An arginine projects from a strand of the target, offering a charged tip for hydrogen bonds and a long stem for packing. The site also includes nonpolar strand residues, a glutamate on a helix and a proline-rich loop. The target is an NfeD-like C-terminal domain-containing protein from Pseudonocardiaceae, and the binder is a nanobody.

Target sequence: MRAVDRSGAPDDPADPPVREPGRPRRTGAAEQATVHTMHADGSVTLLSDGGVLFDAGAAAVAEGGWRALRPGQRVTVLRRGRVVVAVVHPV

Starting nanobody: QVQLVESGGGLVQPGGRLRLSCAASGFTIRIHLDQWYRQSPGTERELVAAINGGGSYTDYGDSVKGRFTISRDNAKTTVYLEMNSLKPEDTATYYCSAISGIDEYWGRGTQVTVSS

Co-folded model of the target and the binder:
């Protein structure tokens, strides 16, 4: 699928090619990142592998079920558009 | 044995309502994001609605904002799409999608036809 609302990710996956229900595919919404700074409100600042800092809200962090995140920790970030919707365990 | 099963589609008159369900089973990694997509013949698949596992994030396609509502019942591992004020242009196959870990799963779809 060619997404009209690109979030700076030029390689957004095409329209999910799955016309075979139940067969998983690696999501294009996922990327790997590194924890930079944890904030007292439960949010975090993350560092992309390209060296860009970005924030994930406390609700997105809570989706991963973390007790704590630490600087340098690897995580998987799930996005919809420019919104980080979950911070979960790395792959 | 991961499954996503859509139900609740059918034929309805303009202005009508339907409620779609997406029942999830067999996931060993919790679902982080659930989505509804739709596709009509000859068109690209489009996002209809999305909800995260905790329910704190929702999003809607522009053409359905104010008419459709996504919700979830985590005790039943089911996501719903309440569709109100249906229009002929809402006619499509509706697909449920779930992201678990880094994998995206899809159901077989359910047909919604809005015909005057």
């Amino acid at each position: 699928m060619r997404a009209v609302d690109r979030s700076g990710a030029p390689d957004d996956p095409a329209d999910p090619p799955v016309r075979e229900p139940g067969r998983p595919r690696r999501t294009g919404a996922a990327e790997q990142a590194t924890v930079h700074t944890m904030h007292a409100d439960g949010s975090v600042t993350l560092l992309s592998d390209g060296g860009v800092l970005f924030d994930a809200g406390a609700a997105a962090v809570a989706e991963g079920g973390w007790r704590a995140l630490r600087p340098g920790q690897r995580v998987t970030v799930l996005r919809r558009g420019r919104v980080v919707v979950a911070v979960v365990h790395p792959v | 044995q991961v499954q996503l099963v859509e139900s609740g589609g059918g034929l309805v008159q303009p202005g009508g309502r339907l409620r779609l369900s997406c029942a999830a089973s067999g996931f060993t990694i919790r679902i982080h994001l659930d989505q509804w997509y739709r596709q009509s013949p000859g068109t690209e698949r489009e996002l209809v609605a999305a909800i995260n596992g905790g329910g704190s994030y929702t999003d809607y396609g522009d053409s359905v904002k104010g008419r459709f509502t996504i919700s979830r019942d985590n005790a039943k591992t089911t996501v719903y799409l309440e569709m109100n004020s249906l229009k002929p242009e809402d006619t499509a196959t509706y697909y449920c999608s779930a992201i678990s870990g880094i994998d995206e799963y899809w159901g077989r779809g359910t047909q919604v036809t809005v015909s005057s």

All structures and outcomes here are computed predictions, plausible but untested by measurement. Numbering runs sequentially along each chain, without an antibody scheme. Each trial modifies the best design so far, called the template, and is compared with it.

At the start, the binder's CDR1 and CDR2 loops meet the arginine, target R80, and the glutamate, target E63. CDR3 pairs its backbone with target R25 and T27, while framework residues lie along the proline-rich loop.

Trial 1. For Y57V with Y105H, predicted binding to the target is lower. In the template, binder Y57 in CDR2 rests against target R80, V83 and V85, and binder Y105 in CDR3 covers target P24. The variant cannot be placed reliably, so its contacts are unknown. Losing broad tyrosine surfaces may be the cost, but the two substitutions cannot be separated.

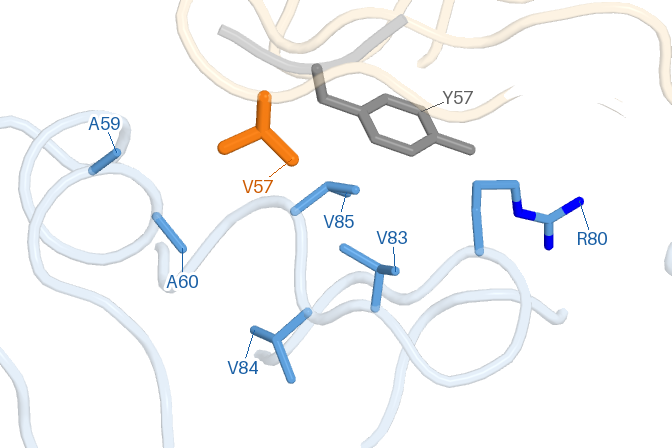
Y57V, with the old side chain gray, the new one orange, and target residues including R80, V83 and V85 blue. Throughout, dashed lines are the polar contacts of just the one model drawn; the text follows the consensus of the predictions, so the two can differ.

Trial 2. For binding to the target, D103L is predicted to be beneficial. This CDR3 position lies against target P24 before and after, and leucine probably suits the nonpolar proline ring better than a carboxylate does. Elsewhere, binder N52 gains a hydrogen bond to the backbone of target V85, and binder E104 stops packing against target T27. D103L enters the template.

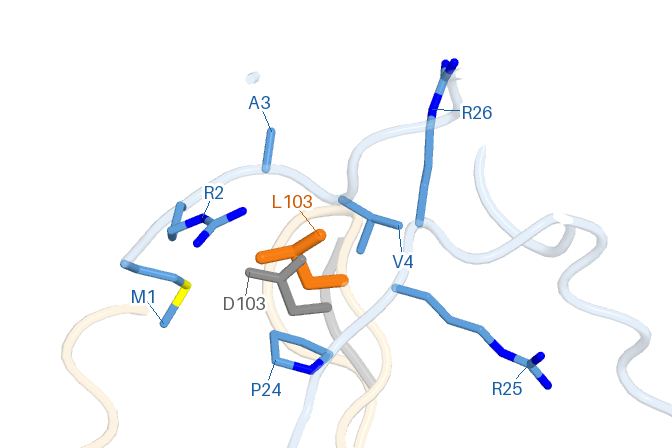
D103L beside target P24, R25 and R26.

Trial 3. Modelled binding by the G101D and Y105N variant trails that of the template by a wide margin. Binder G101 grazes target L78 and V91, whereas aspartate grazes only L78. Binder N105 still meets target P24. A charge near nonpolar residues and the loss of a ring against proline are both plausible penalties.

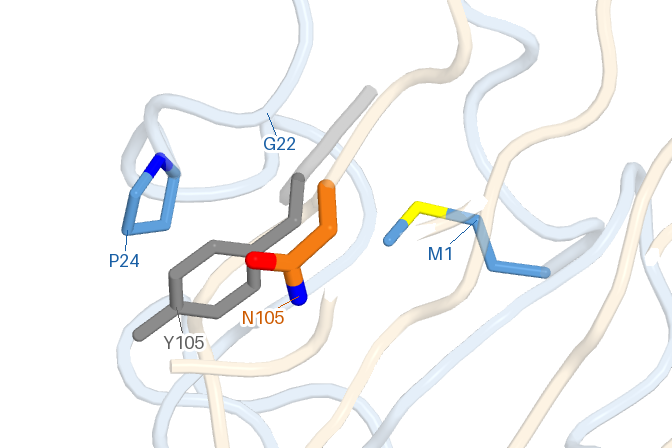
Y105N near target G22 and P24.

Trial 4. Put simply, L103R is expected to make this binder stick less tightly. Arginine keeps the contact with target P24, and binder E104 regains target T27. With leucine favored over both aspartate and arginine, the position appears to prefer a nonpolar side chain to either charge.

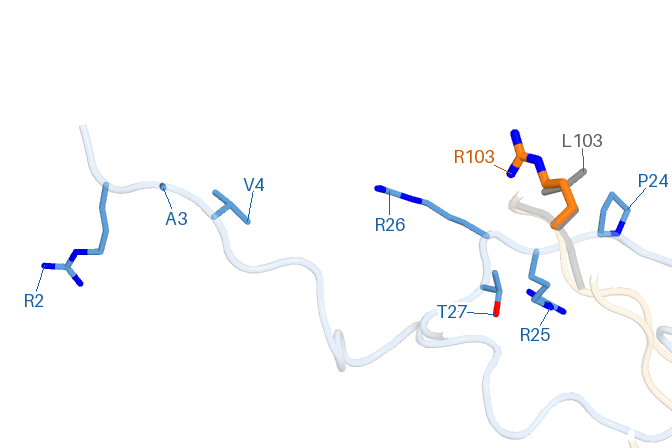
L103R with target P24, R25, R26 and T27.

Trial 5. For Q35F with L103K, computed binding is much lower. Binder Q35 in CDR1 hydrogen-bonds to target R80 in the template, and binder L103 sits on target P24. No dependable arrangement emerges for the variant. Phenylalanine cannot supply that hydrogen bond and lysine puts a charge back at 103, so either could contribute.

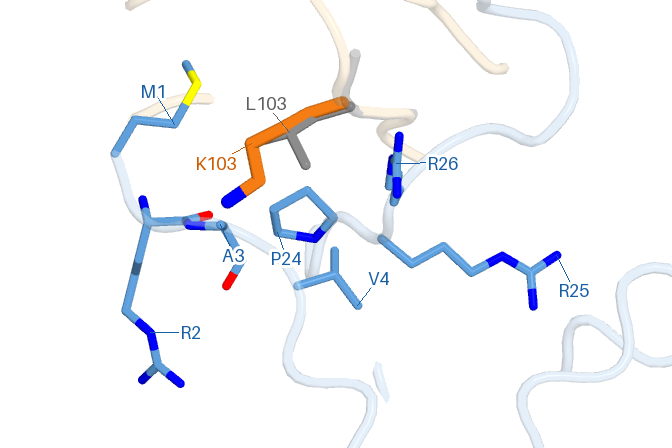
L103K, laid onto the template's pose, near target P24, R25 and R26.

Trial 6. R30K with T58I is beneficial for predicted binding. Binder R30 donates a hydrogen bond to the backbone of target E63, which lysine only brushes. Binder position 58 has no lasting target contact in either form, and binder R45 loses its packing against target P13. These contacts do not explain the gain. Both substitutions are carried forward.

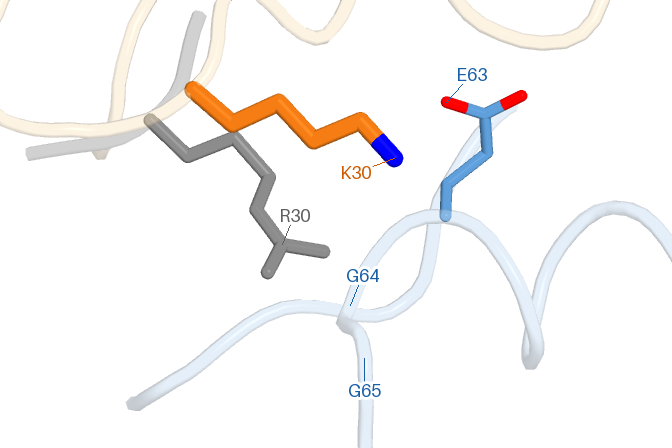
R30K beside target E63, G64 and G65.

Trial 7. Binding by the H32Y and E104L variant is predicted to trail that of the template. Binder H32 in CDR1 touches target L78 and V88, and tyrosine adds A86. Binder L104 keeps the backbone hydrogen bond with target R25 while adding packing against target D12 and T27. The extra contact does not pay, perhaps because tyrosine fits awkwardly or leucine covers a charged aspartate.

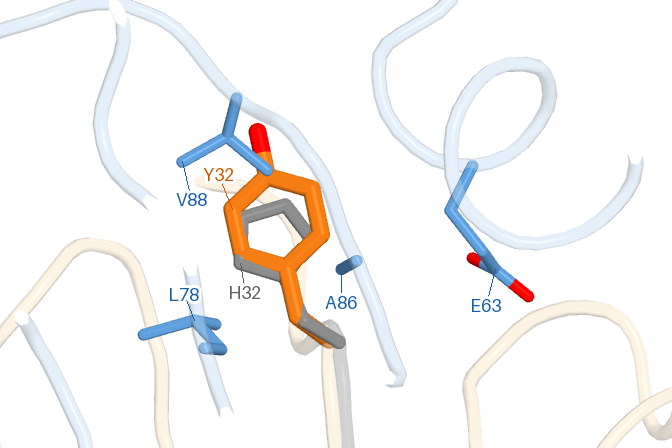
H32Y among target E63, L78, A86 and V88.

Trial 8. In short, L33V with G54D loosens the modelled hold on the target. Binder L33 packs against target R80 and V85, but the shorter valine scarcely reaches V85. Binder G54 offers a backbone hydrogen bond to target E63, where aspartate instead brings a like charge. Binder N52 also loses contacts. New hydrogen bonds from framework Y37 and R45 apparently cannot offset the poorer packing and likely repulsion.

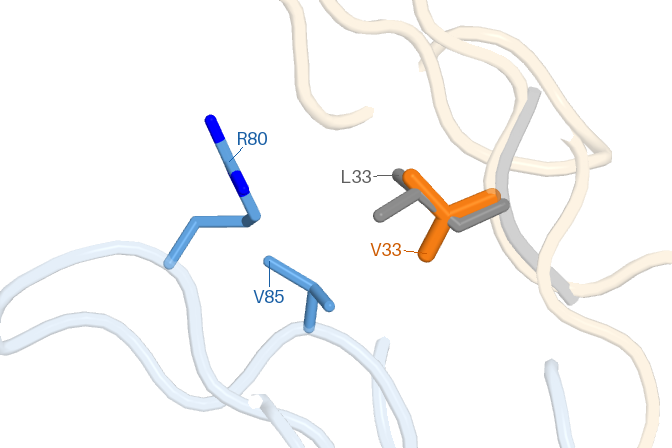
L33V facing target R80 and V85.

Trial 9. For S56N, predicted binding is lower. Serine at this CDR2 position skims target A59 and E63, while asparagine settles against A59. Binder E44 and E104 also gain packing against target P13 and T27, respectively. The contacts give no clear reason for the decline.

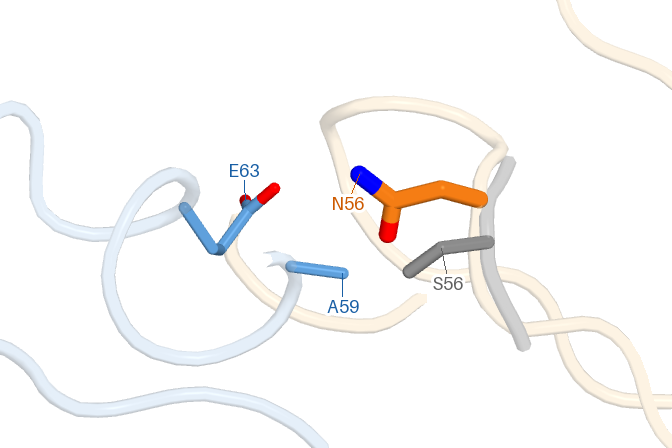
S56N next to target A59 and E63.

Trial 10. For computed binding, G53M with Y57N is very harmful. Binder M53 retains the backbone hydrogen bond to target E63 and adds packing there. Binder N57 keeps only target V85, giving up R80 and V83. The missing ring is a likely cause, although the methionine may share the blame.

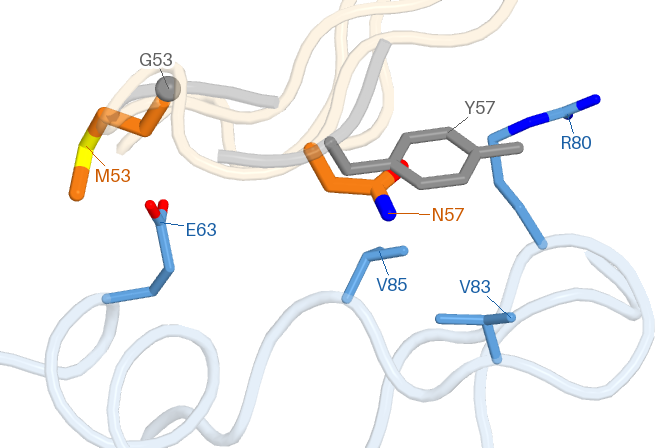
Y57N and G53M with target E63, R80, V83 and V85.

Trial 11. Expected binding by the H32F and Y57L variant falls far behind that of the template. Binder F32 adds target A86 to L78 and V88. Binder L57 holds target V85 but trades R80 and V83 for A59, and binder L33 also leaves target R80. The framework gains contacts with target P13 and A14, which seem a poor exchange for packing around the arginine.

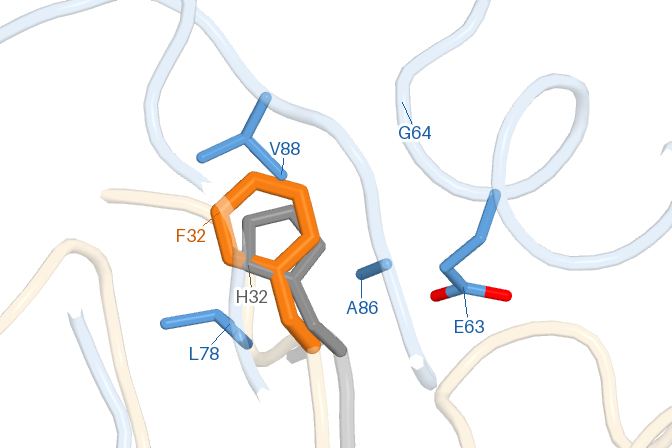
H32F among target E63, L78, A86 and V88.

Trial 12. Put simply, N52D with G53Y is predicted to make the binder stick far less tightly. Binder N52 lies against target E63 and hydrogen-bonds to the backbone of target V85. Aspartate loses both interactions and sets a negative charge beside E63, while binder Y53 preserves the backbone bond to that glutamate. Repulsion is a reasonable suspect, as with G54D, though neither acid is tested alone.

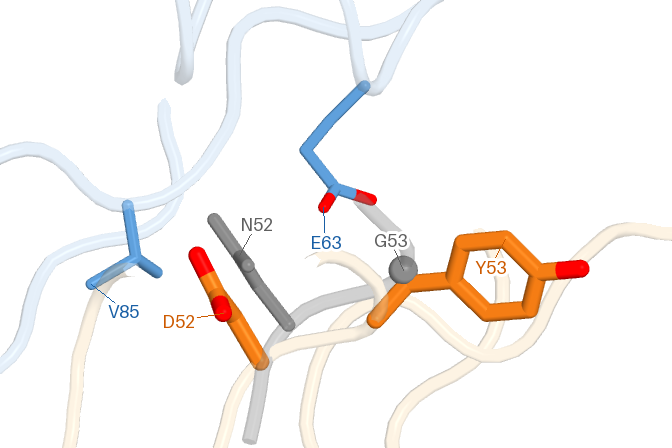
N52D and G53Y near target E63 and V85.

Trial 13. For D34T with G53L, modelled binding is higher. Binder position 34 makes no persistent target contact before or after, and binder L53 keeps glycine's backbone bond to target E63. The contact changes lie elsewhere: binder H32 leaves target L78 to pack against and hydrogen-bond with E63, and binder R45 forms a salt bridge with target D11. One or both substitutions may act indirectly by adjusting the loops. Both join the template.

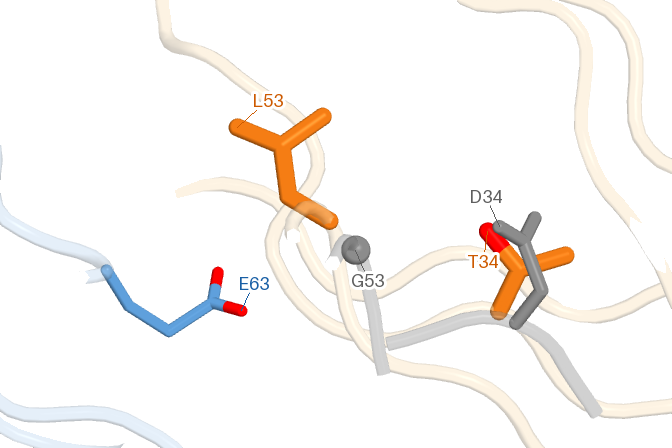
G53L and D34T shown with target E63.

Trial 14. For binding to the target, I102V is predicted to be inconsequential. Valine at this CDR3 position retains packing against target R26 and A30 and the backbone bond with target T27. It loses target V91, while binder E104 gains packing on T27. The reach to V91 seems dispensable, but the template keeps isoleucine.

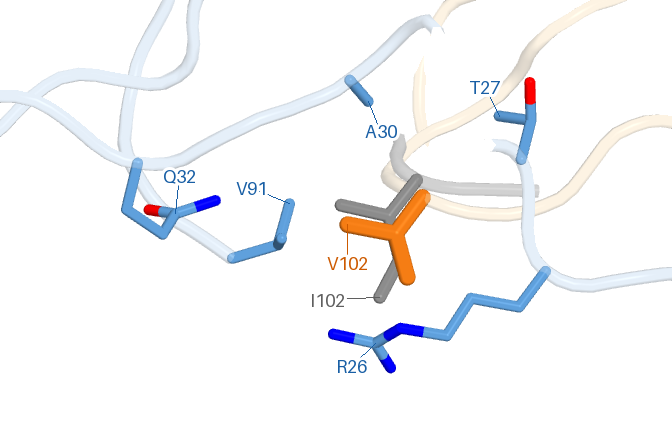
I102V with target R26, T27, A30 and V91.

Trial 15. Computed binding by the A50G variant trails that of the template. Binder A50 in CDR2 lightly touches target R80, and glycine has no steady contact. Binder R45 also loses its salt bridge to target D11 and its backbone bond with target P13. Removing the methyl group may leave a gap or make the backbone more flexible.

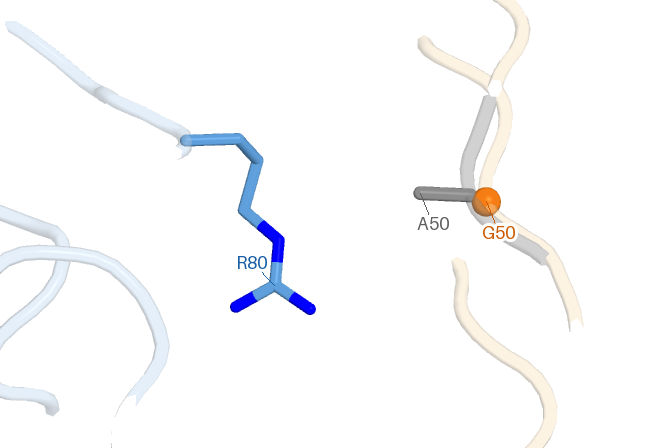
A50G beside target R80.

Trial 16. In plain terms, H32I with Y57Q makes the predicted grip much weaker. In the template, binder H32 hydrogen-bonds to target E63 and touches V88, while binder Y57 spans target R80, V83 and V85. The variant's placement is too uncertain to assign contacts. Isoleucine lacks histidine's hydrogen-bonding atoms and glutamine lacks tyrosine's ring, and either loss could matter.

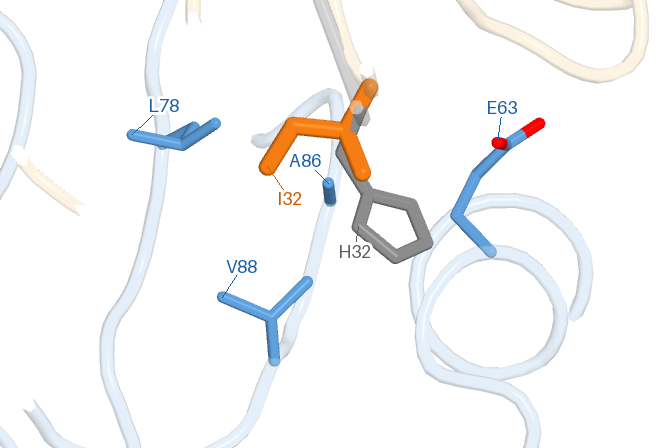
H32I among target E63, L78, A86 and V88.

Trial 17. For Y57S with Y105V, expected binding is much lower. Binder S57 keeps target V85 but loses R80 and V83, while binder V105 holds target P24 and adds G22. Binder D59 gains a salt bridge to target R80, but framework R45 and Y95 lose contacts with the proline-rich loop. The new salt bridge apparently cannot make up for these losses.

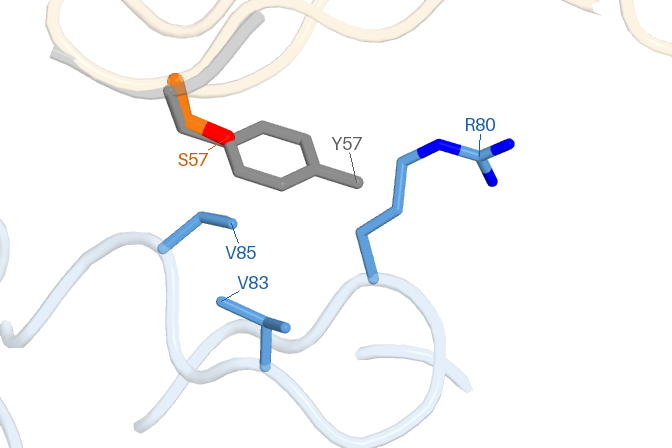
Y57S facing target R80, V83 and V85.

Trial 18. L53P with L103Q is very harmful to modelled binding. Proline has no amide hydrogen to donate, and the backbone bond from binder position 53 to target E63 disappears. Binder H32 also loses E63, although binder K30 gains a salt bridge to it. Binder Q103 remains on target P24 with a more polar side chain. Either substitution could account for the drop.

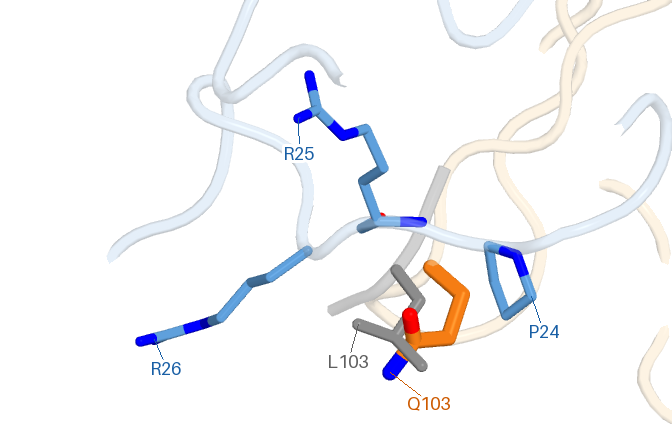
L103Q beside target P24, R25 and R26.

Trial 19. Predicted binding by the L33F and L53P variant falls far short of the template's. Binder L33 ordinarily fits against target R80 and V85, and the backbone of binder L53 bonds to target E63. The variant has no trustworthy placement. Phenylalanine may crowd the strands, and proline would again remove a backbone donor.

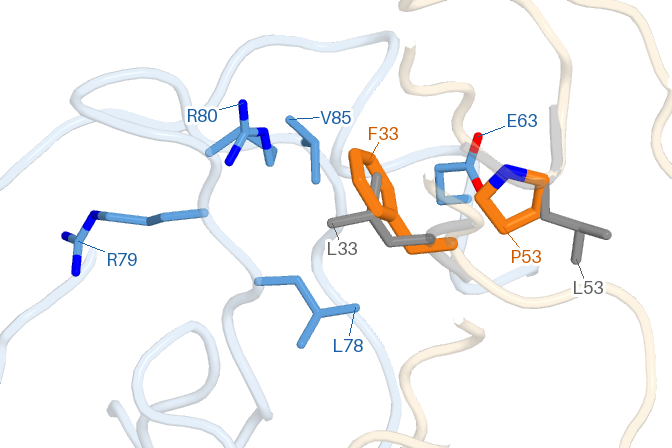
L33F and L53P, laid onto the template's pose, near target E63, R80 and V85.

The best design overall is the template from trial 13, carrying R30K, D34T, G53L, T58I and D103L. Its predicted binding is far better than that of the start, and its interface is modelled with confidence.

Final nanobody: QVQLVESGGGLVQPGGRLRLSCAASGFTIKIHLTQWYRQSPGTERELVAAINLGGSYIDYGDSVKGRFTISRDNAKTTVYLEMNSLKPEDTATYYCSAISGILEYWGRGTQVTVSS

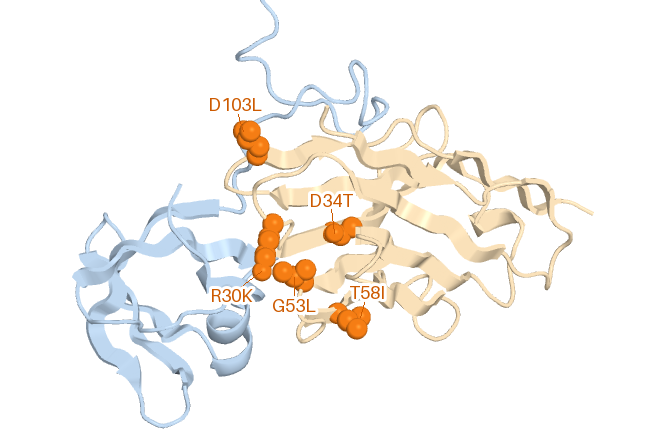
The whole final complex, with the target pale blue, the binder pale orange, and side chains that differ from the start as orange spheres.

Around target R80 and the neighboring valines, the predictions favor a binder with tyrosine at 57, leucine at 33, a hydrogen-bonding glutamine at 35 and alanine over glycine at 50. Every variant lacking Y57 fares worse, though each also carries a second substitution. At target E63, they favor hydrogen bonds from binder H32, N52 and the backbone at 53 and 54. Leucine is accommodated at 53, and serine is preferred to asparagine at 56.

Along the target's loop, the favored design pairs the backbone of binder 102 and 104 with target T27 and R25, with isoleucine or valine serving at 102. It covers target P24 with binder L103 and Y105, and the preference for leucine at 103 rests on single substitutions. Binder I99 bridges target T27 and L78, while framework Q39, R45, Y95 and W106 hold the stretch from target D11 to V18.

The predictions argue against charge at binder 103. Less directly, from paired substitutions, they also argue against acids at 52, 54 or 101, proline at 53, replacing H32, and shrinking either tyrosine at 57 or 105.